The target was a cysteine-rich CPCC domain-containing protein from Enterobacterales.

Target sequence: MTVMTRRSALKIFSIYQVALLSKVDIDSLLFAEYNDKESGEPIMYESIYNDEVQDFLIDSHADVIFFGVSNEYLLSFLKKRFNCEFVILGDEPELNKCPCCGYLTLPQRGQYDVCPVCLWEDDGRSEEWIDSYSTANHSSLKDYRLLKLGEISKEDVFYRRGS

Starting nanobody, numbered sequentially along the chain: QVQLQQSGGGLVQAGGSLRLSCAASGRTSNRYDDGWFRQAPGKEREFVGGISGVFDIRTYADSVRGRFTISRDDAKATVYLQMNSLKPEDTAVYYCATAKSLSFVLREEDFKIWGQGTQVTVSS

Nothing was measured in the laboratory: every structure was computed, and each effect was judged from a prediction of the interface.

The first variant, F104M, altered a CDR3 phenylalanine that lay against a largely hydrophobic helical surface formed by the target's L29, F56, L57, S60, H61 and I65. With F104M in place, predicted binding rose, and the variant became the working design. The methionine kept all of these neighbours except L29, which suggested that a flexible nonpolar chain suited the site better than a rigid ring.

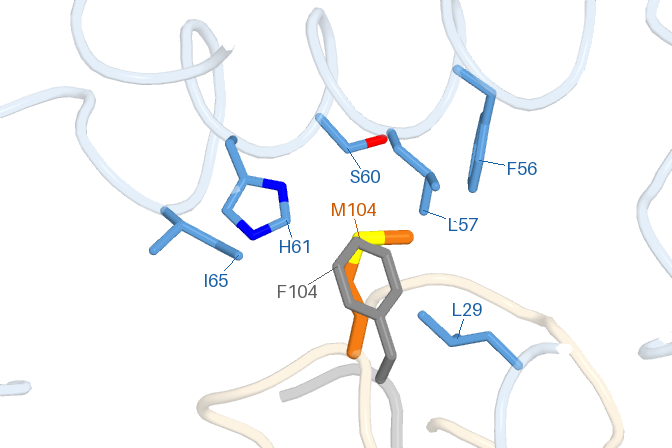
F104M, with the old side chain in gray, the new one in orange and the target's L29, F56, L57, S60, H61 and I65 in blue. Here and below, any dashes link polar atoms that lie close in one sampled model; some don't hold up in repeat predictions, and the text doesn't count them.

F55L changed a CDR2 residue that rested on the target's S60, V64 and I65. The expected effect was that binding became neither stronger nor weaker, so F55 stayed. Leucine reached S60 and V64 but not I65, while small contacts elsewhere came and went. An aromatic ring appeared to be dispensable here.

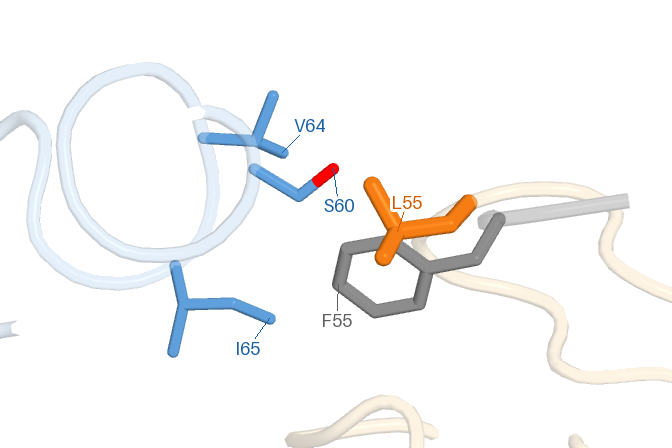
F55L beside the target's S60, V64 and I65.

D110E+K112D changed two CDR3 residues that had no stable contact with the target. Set against the working design, the variant's predicted binding was equivalent, and it was not adopted. Neither new residue engaged the target, which probably explained why even a charge reversal was tolerated.

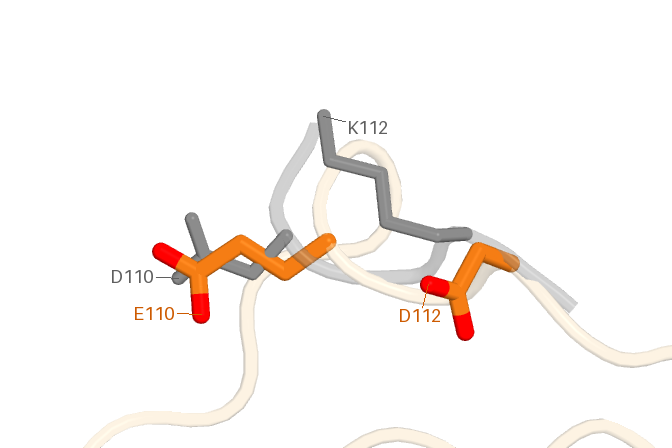
D110E+K112D, with no target residue near enough to be drawn.

T28L+R58S+L102I touched all three CDRs. The binder's T28 had leaned on the target's Y112 and hydrogen-bonded to E121; R58 had formed a backbone hydrogen bond and a salt bridge with the target's E33, and a hydrogen bond with N35; L102 had contacted the target's P116 and L119. The altered binder was predicted to bind as before and was set aside. Its L28 lay against the target's Y112 and A136, its I102 against V114 and L119, and its S58 kept only the backbone bond to E33. Either the lost polar contacts mattered little or new packing offset them.

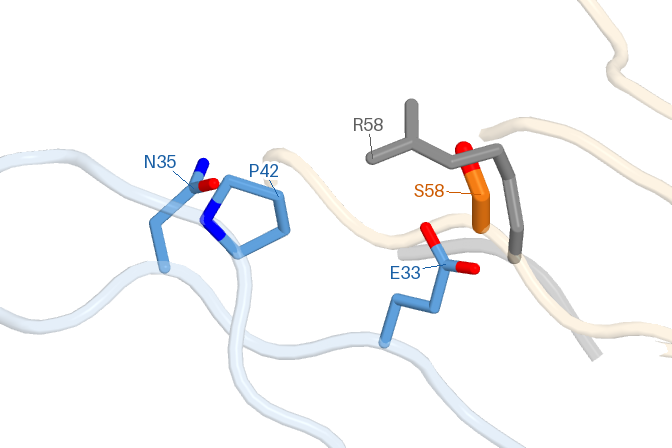
R58S near the target's E33, N35 and P42.

T28L+D56W+V105R again replaced the threonine at the target's Y112 and E121. It also replaced D56 in CDR2, hydrogen-bonded to the target's N35, and V105 in CDR3, seated against the target's D25 and L29. The variant's computed hold was far looser than the working design's, and it was discarded. No reliable binding arrangement emerged, so new contacts could not be read. Since T28L had been tolerated in another combination, the bulky tryptophan or the long, charged arginine seemed the likelier cause.

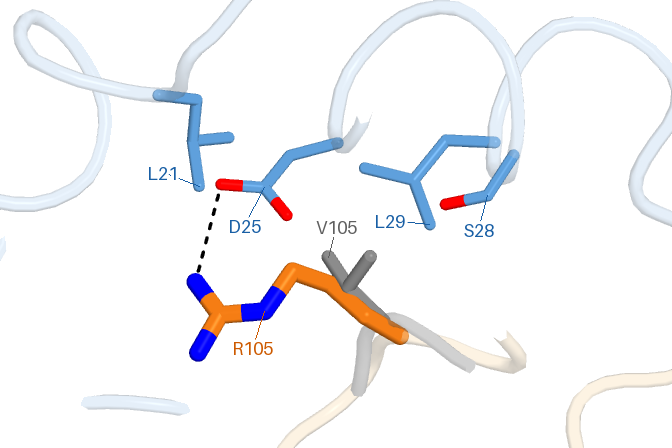
V105R with the target's L21, D25, S28 and L29.

T28A+R31H+V105Q changed the same threonine and valine, together with R31 in CDR1, which formed a salt bridge with the target's D113. Predicted binding was diminished, and the changes were dropped. The binder again could not be placed with confidence. The loss of polar CDR1 contacts, or a longer polar chain beside the target's L29, could each have contributed.

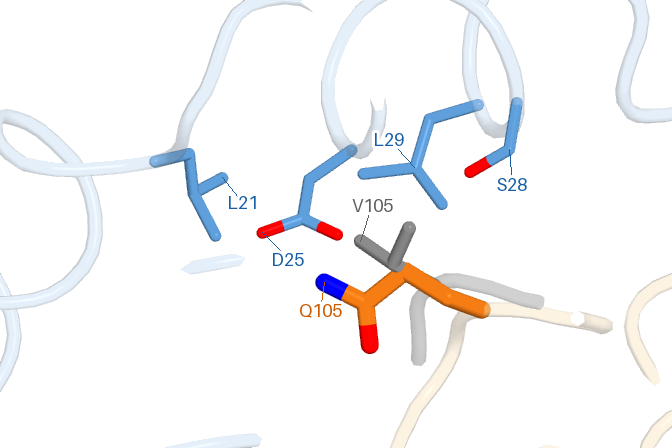
V105Q among the target's L21, D25, S28 and L29.

F55L+L102Y+R107G replaced the phenylalanine on the target's S60, V64 and I65, the leucine on its P116 and L119, and a CDR3 arginine that formed a salt bridge with its D25. With these changes in place, predicted binding fell sharply, and the working design stood. The modelled complex was too uncertain to interpret. F55L alone had been neutral, so suspicion fell on the large ring at 102 or on glycine at 107, which removed a charge and could have loosened the loop.

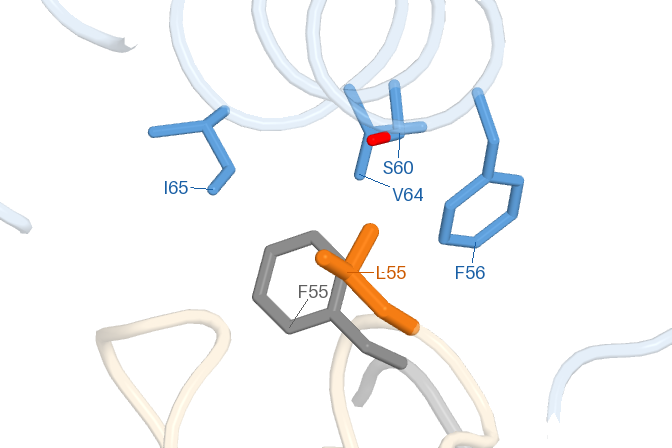
F55L facing the target's F56, S60, V64 and I65.

R31Y+L106A exchanged the arginine paired with the target's D113 and shortened a CDR3 leucine that had no lasting target contact. Binding was predicted to become stronger, and both changes entered the working design. The tyrosine hydrogen-bonded to the target's D113 and lay on V114, which the binder's L102 now also reached, although the binder's Y32 and D56 lost hydrogen bonds. A106 remained out of contact. Nonpolar packing over this target strand was a plausible source of the gain, but neither change was tested alone.

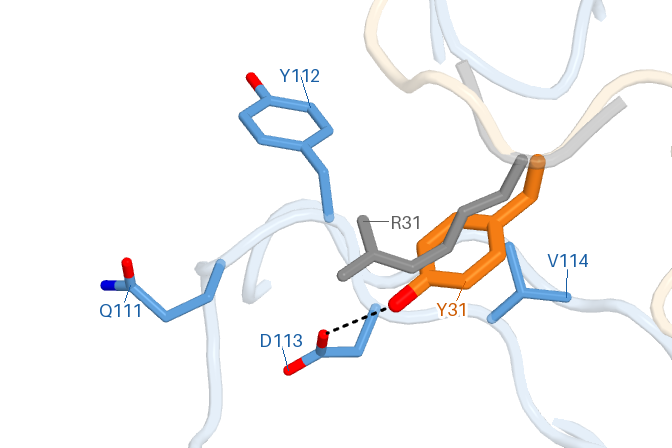
R31Y with the target's Q111, Y112, D113 and V114.

Y31F+V105T+R107N altered the tyrosine at the target's D113 and V114, the valine on its L29 and the arginine paired with its D25. Compared with the working design, predicted binding was much worse, and the variant was rejected. It yielded no dependable complex. Each change removed something potentially useful: a hydroxyl, some nonpolar surface and a positive charge, respectively. Their separate effects could not be resolved.

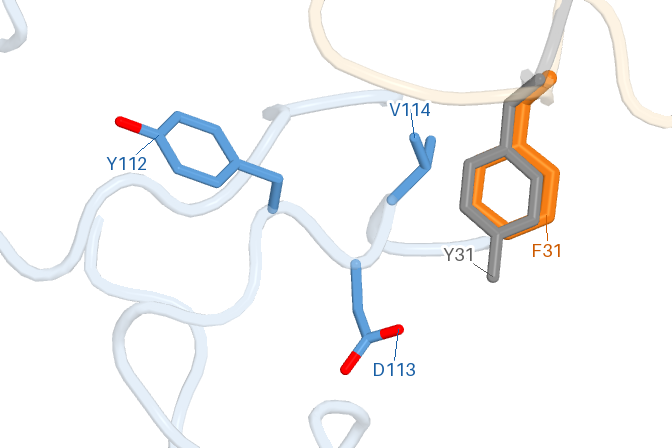
Y31F overlaid on the earlier design's pose, beside the target's Y112, D113 and V114.

V105L lengthened the side chain that rested on the target's L29. The binder was now predicted to bind less readily, so valine was retained. Leucine touched the target's S28 as well as L29, but elsewhere the binder's R58 lost its salt bridge to E33 and its S29 lost a hydrogen bond to E121. The site seemed to favor valine's compact shape, with a longer chain perhaps nudging the rest of the binder out of position.

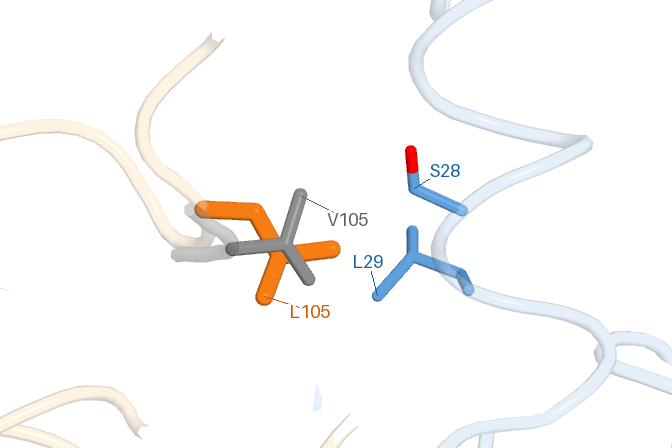
V105L against the target's S28 and L29.

T28I+D56T changed the threonine that contacted the target's Y112, A136 and E121, and an aspartate that by then only grazed the target's E33 and N35. The modelled hold was neither firmer nor looser than the working design's, and neither change was kept. Isoleucine preserved the packing on Y112 and A136 without the hydrogen bond to E121, and the binder's T56 made no stable contact. That hydrogen bond again appeared expendable.

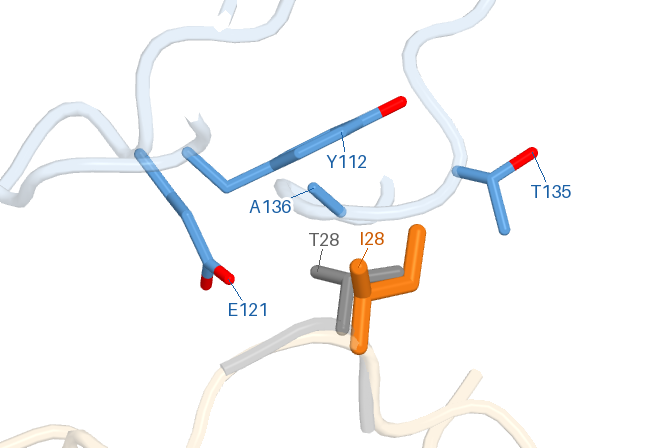
T28I with the target's Y112, E121, T135 and A136.

T28K+L102I+A106L replaced the same threonine, altered the leucine on the target's V114, P116 and L119, and restored leucine at the non-contacting position 106. Predicted binding was enhanced, and the working design took all three changes. The binder's K28 lay on the target's Y112 and its I102 on P116, while L106 still had no steady partner. Nearby, the binder's Y32 regained its hydrogen bond to the target's E121, and its Y31 packed against D113. CDR1 may have settled better on the target's strands, but the changed residues themselves made fewer contacts, leaving the gain largely unexplained.

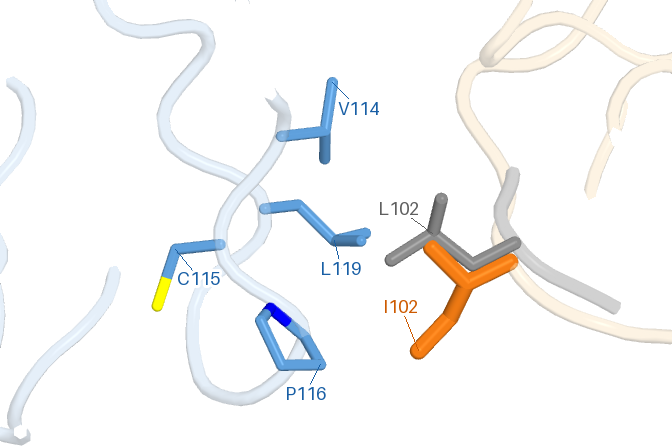
L102I beside the target's V114, C115, P116 and L119.

V105L was then tried in this background, where the valine touched the target's D25 and L29. With leucine in place, predicted binding fell, and V105 was kept. The target neighbours were unchanged, so the contacts offered no explanation, but the repeated result supported a preference for the smaller, beta-branched side chain.

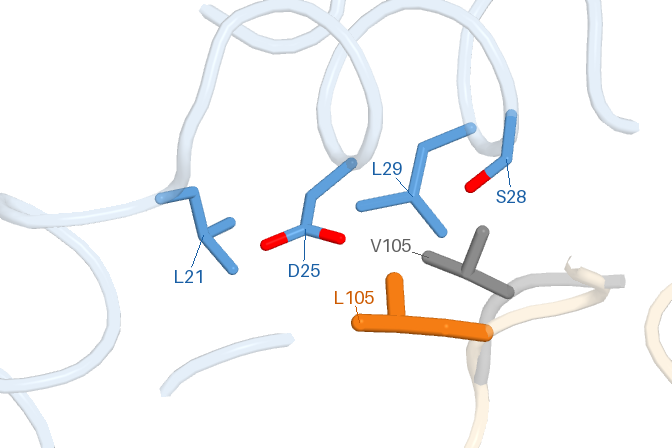
V105L near the target's L21, D25, S28 and L29.

I57V+M104I changed a CDR2 isoleucine lying on the target's L29, Y34 and F56, and the methionine on its L57, S60, H61 and I65. The expected effect was that binding became stronger, and the pair was carried forward. The binder's V57 retained the target's Y34 and F56, and its I104 contacted F56 and L57. Both had fewer neighbours than before, so any advantage presumably lay in the fit of compact branched residues around the target's F56. Neither could be credited separately.

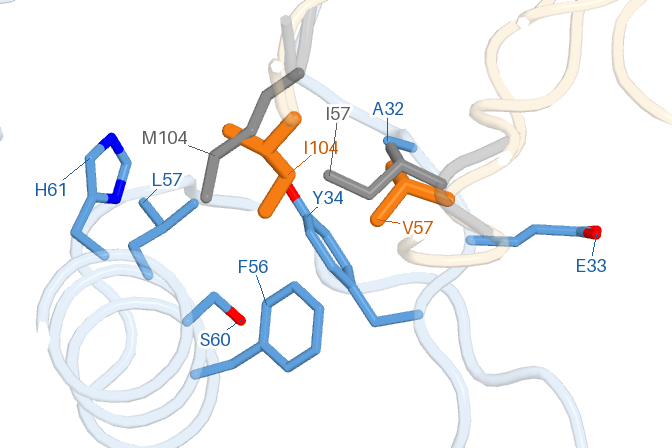
I57V+M104I with the target's A32, E33, Y34, F56, L57, S60 and H61.

F55M+T59M+V105L replaced the phenylalanine on the target's F56, S60, V64 and I65, a CDR2 threonine that only brushed its S28 and A32, and the valine on its D25 and L29. Against the working design, predicted binding was far worse, and the variant was not taken up. The binder's M55 and L105 kept their predecessors' neighbours, and its M59 packed on the target's A32, so the contacts did not account for the drop. V105L, twice unfavorable alone, was the leading suspect.

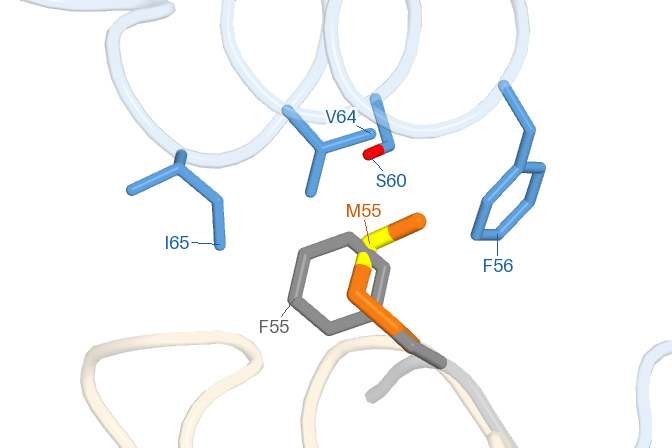
F55M against the target's F56, S60, V64 and I65.

S52T+F55M+T59M combined the same two CDR2 replacements with a change to a serine that had no stable target contact. The binder was now predicted to bind more readily, and this became the working design. Its T52 remained out of contact, its M55 lay on the target's F56, S60 and V64, and its M59 reached the target's F31 and A32. In CDR1, S29 made backbone-mediated hydrogen bonds with the target's Y112 and E121, while Y31 lost its bond to D113. The longer nonpolar chain at 59 may have helped. The contrast with the preceding variant further implicated V105L, although S52T also distinguished the two.

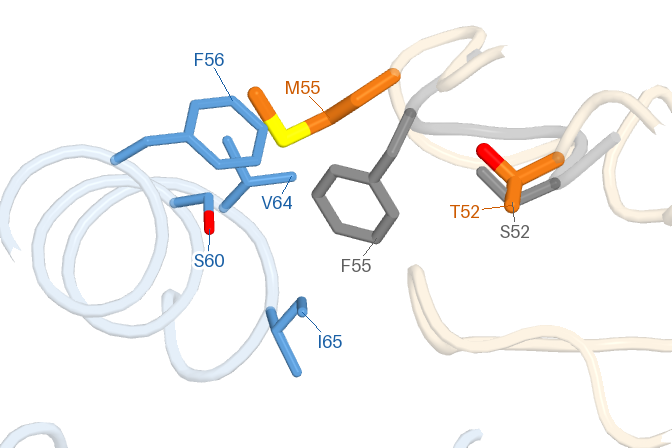
S52T+F55M near the target's F56, S60, V64 and I65.

Y31W+I102S changed the tyrosine lying on the target's D113 and V114 and the isoleucine covering its V114, P116 and L119. The computed hold was far looser than the working design's, and both changes were rejected. Tryptophan contacted only V114, serine scarcely reached L119, and the binder's S29 lost its contacts with the target's E121. Uncovering the nonpolar patch probably lowered predicted binding, though the larger ring could also have disturbed CDR1.

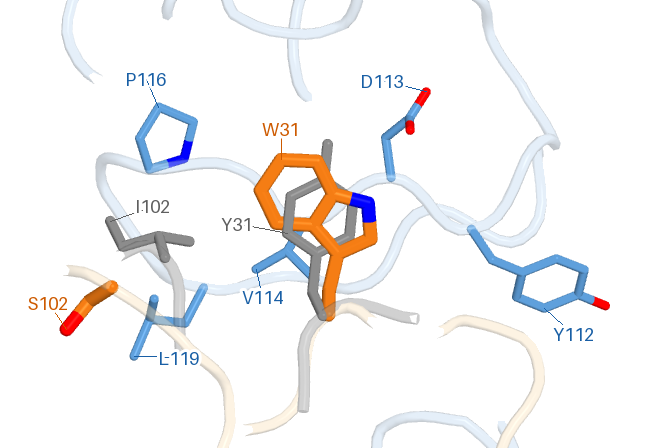
Y31W+I102S with the target's Y112, D113, V114, P116 and L119.

The best design overall was therefore the one completed by S52T+F55M+T59M. Relative to the start it carried T28K+R31Y+S52T+F55M+I57V+T59M+L102I+F104I, and it was predicted to bind far better, with a confidently modelled interface.

Final sequence: QVQLQQSGGGLVQAGGSLRLSCAASGRKSNYYDDGWFRQAPGKEREFVGGITGVMDVRMYADSVRGRFTISRDDAKATVYLQMNSLKPEDTAVYYCATAKSISIVLREEDFKIWGQGTQVTVSS

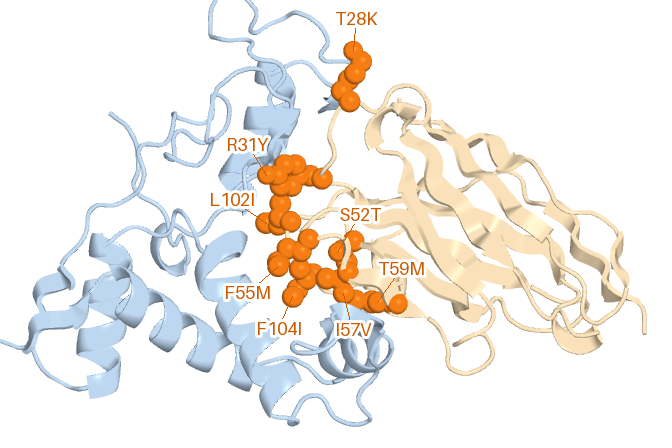
The final complex, with the target in pale blue, the binder in pale orange and the side chains that differ from the start as orange spheres.

Taken together, the predictions favored a binder that covered two target surfaces with moderately sized nonpolar side chains. On the helical surface, they favored isoleucine at binder position 104 against the target's F56, H61 and I65, with valine at 57, and methionines at 55 and 59 over the target's F56, S60 and V64 and its F31 and A32, although these all arrived in combinations. The clearest preference was for valine at 105 against the target's D25 and L29. The binder's R107 paired with the same D25, and backbone hydrogen bonds from its positions 58 and 60 held the target's E33 and F31.

On the strand surface, the predictions favored isoleucine or leucine at binder position 102 over the target's V114, P116 and L119, and tyrosine at 31 over D113 and V114. The target's E121 was engaged by the binder's S29, Y32 and a salt bridge from K100, none of which was varied. Binder position 28, on the target's Y112, accepted several side chains, and positions 110 and 112 tolerated the changes tried. The predictions argued most firmly against leucine at 105. On the weaker evidence of combined changes, they also disfavored polar or charged residues there, tyrosine or serine at 102, other rings in place of tyrosine at 31, tryptophan at 56, and the loss of arginine at 107.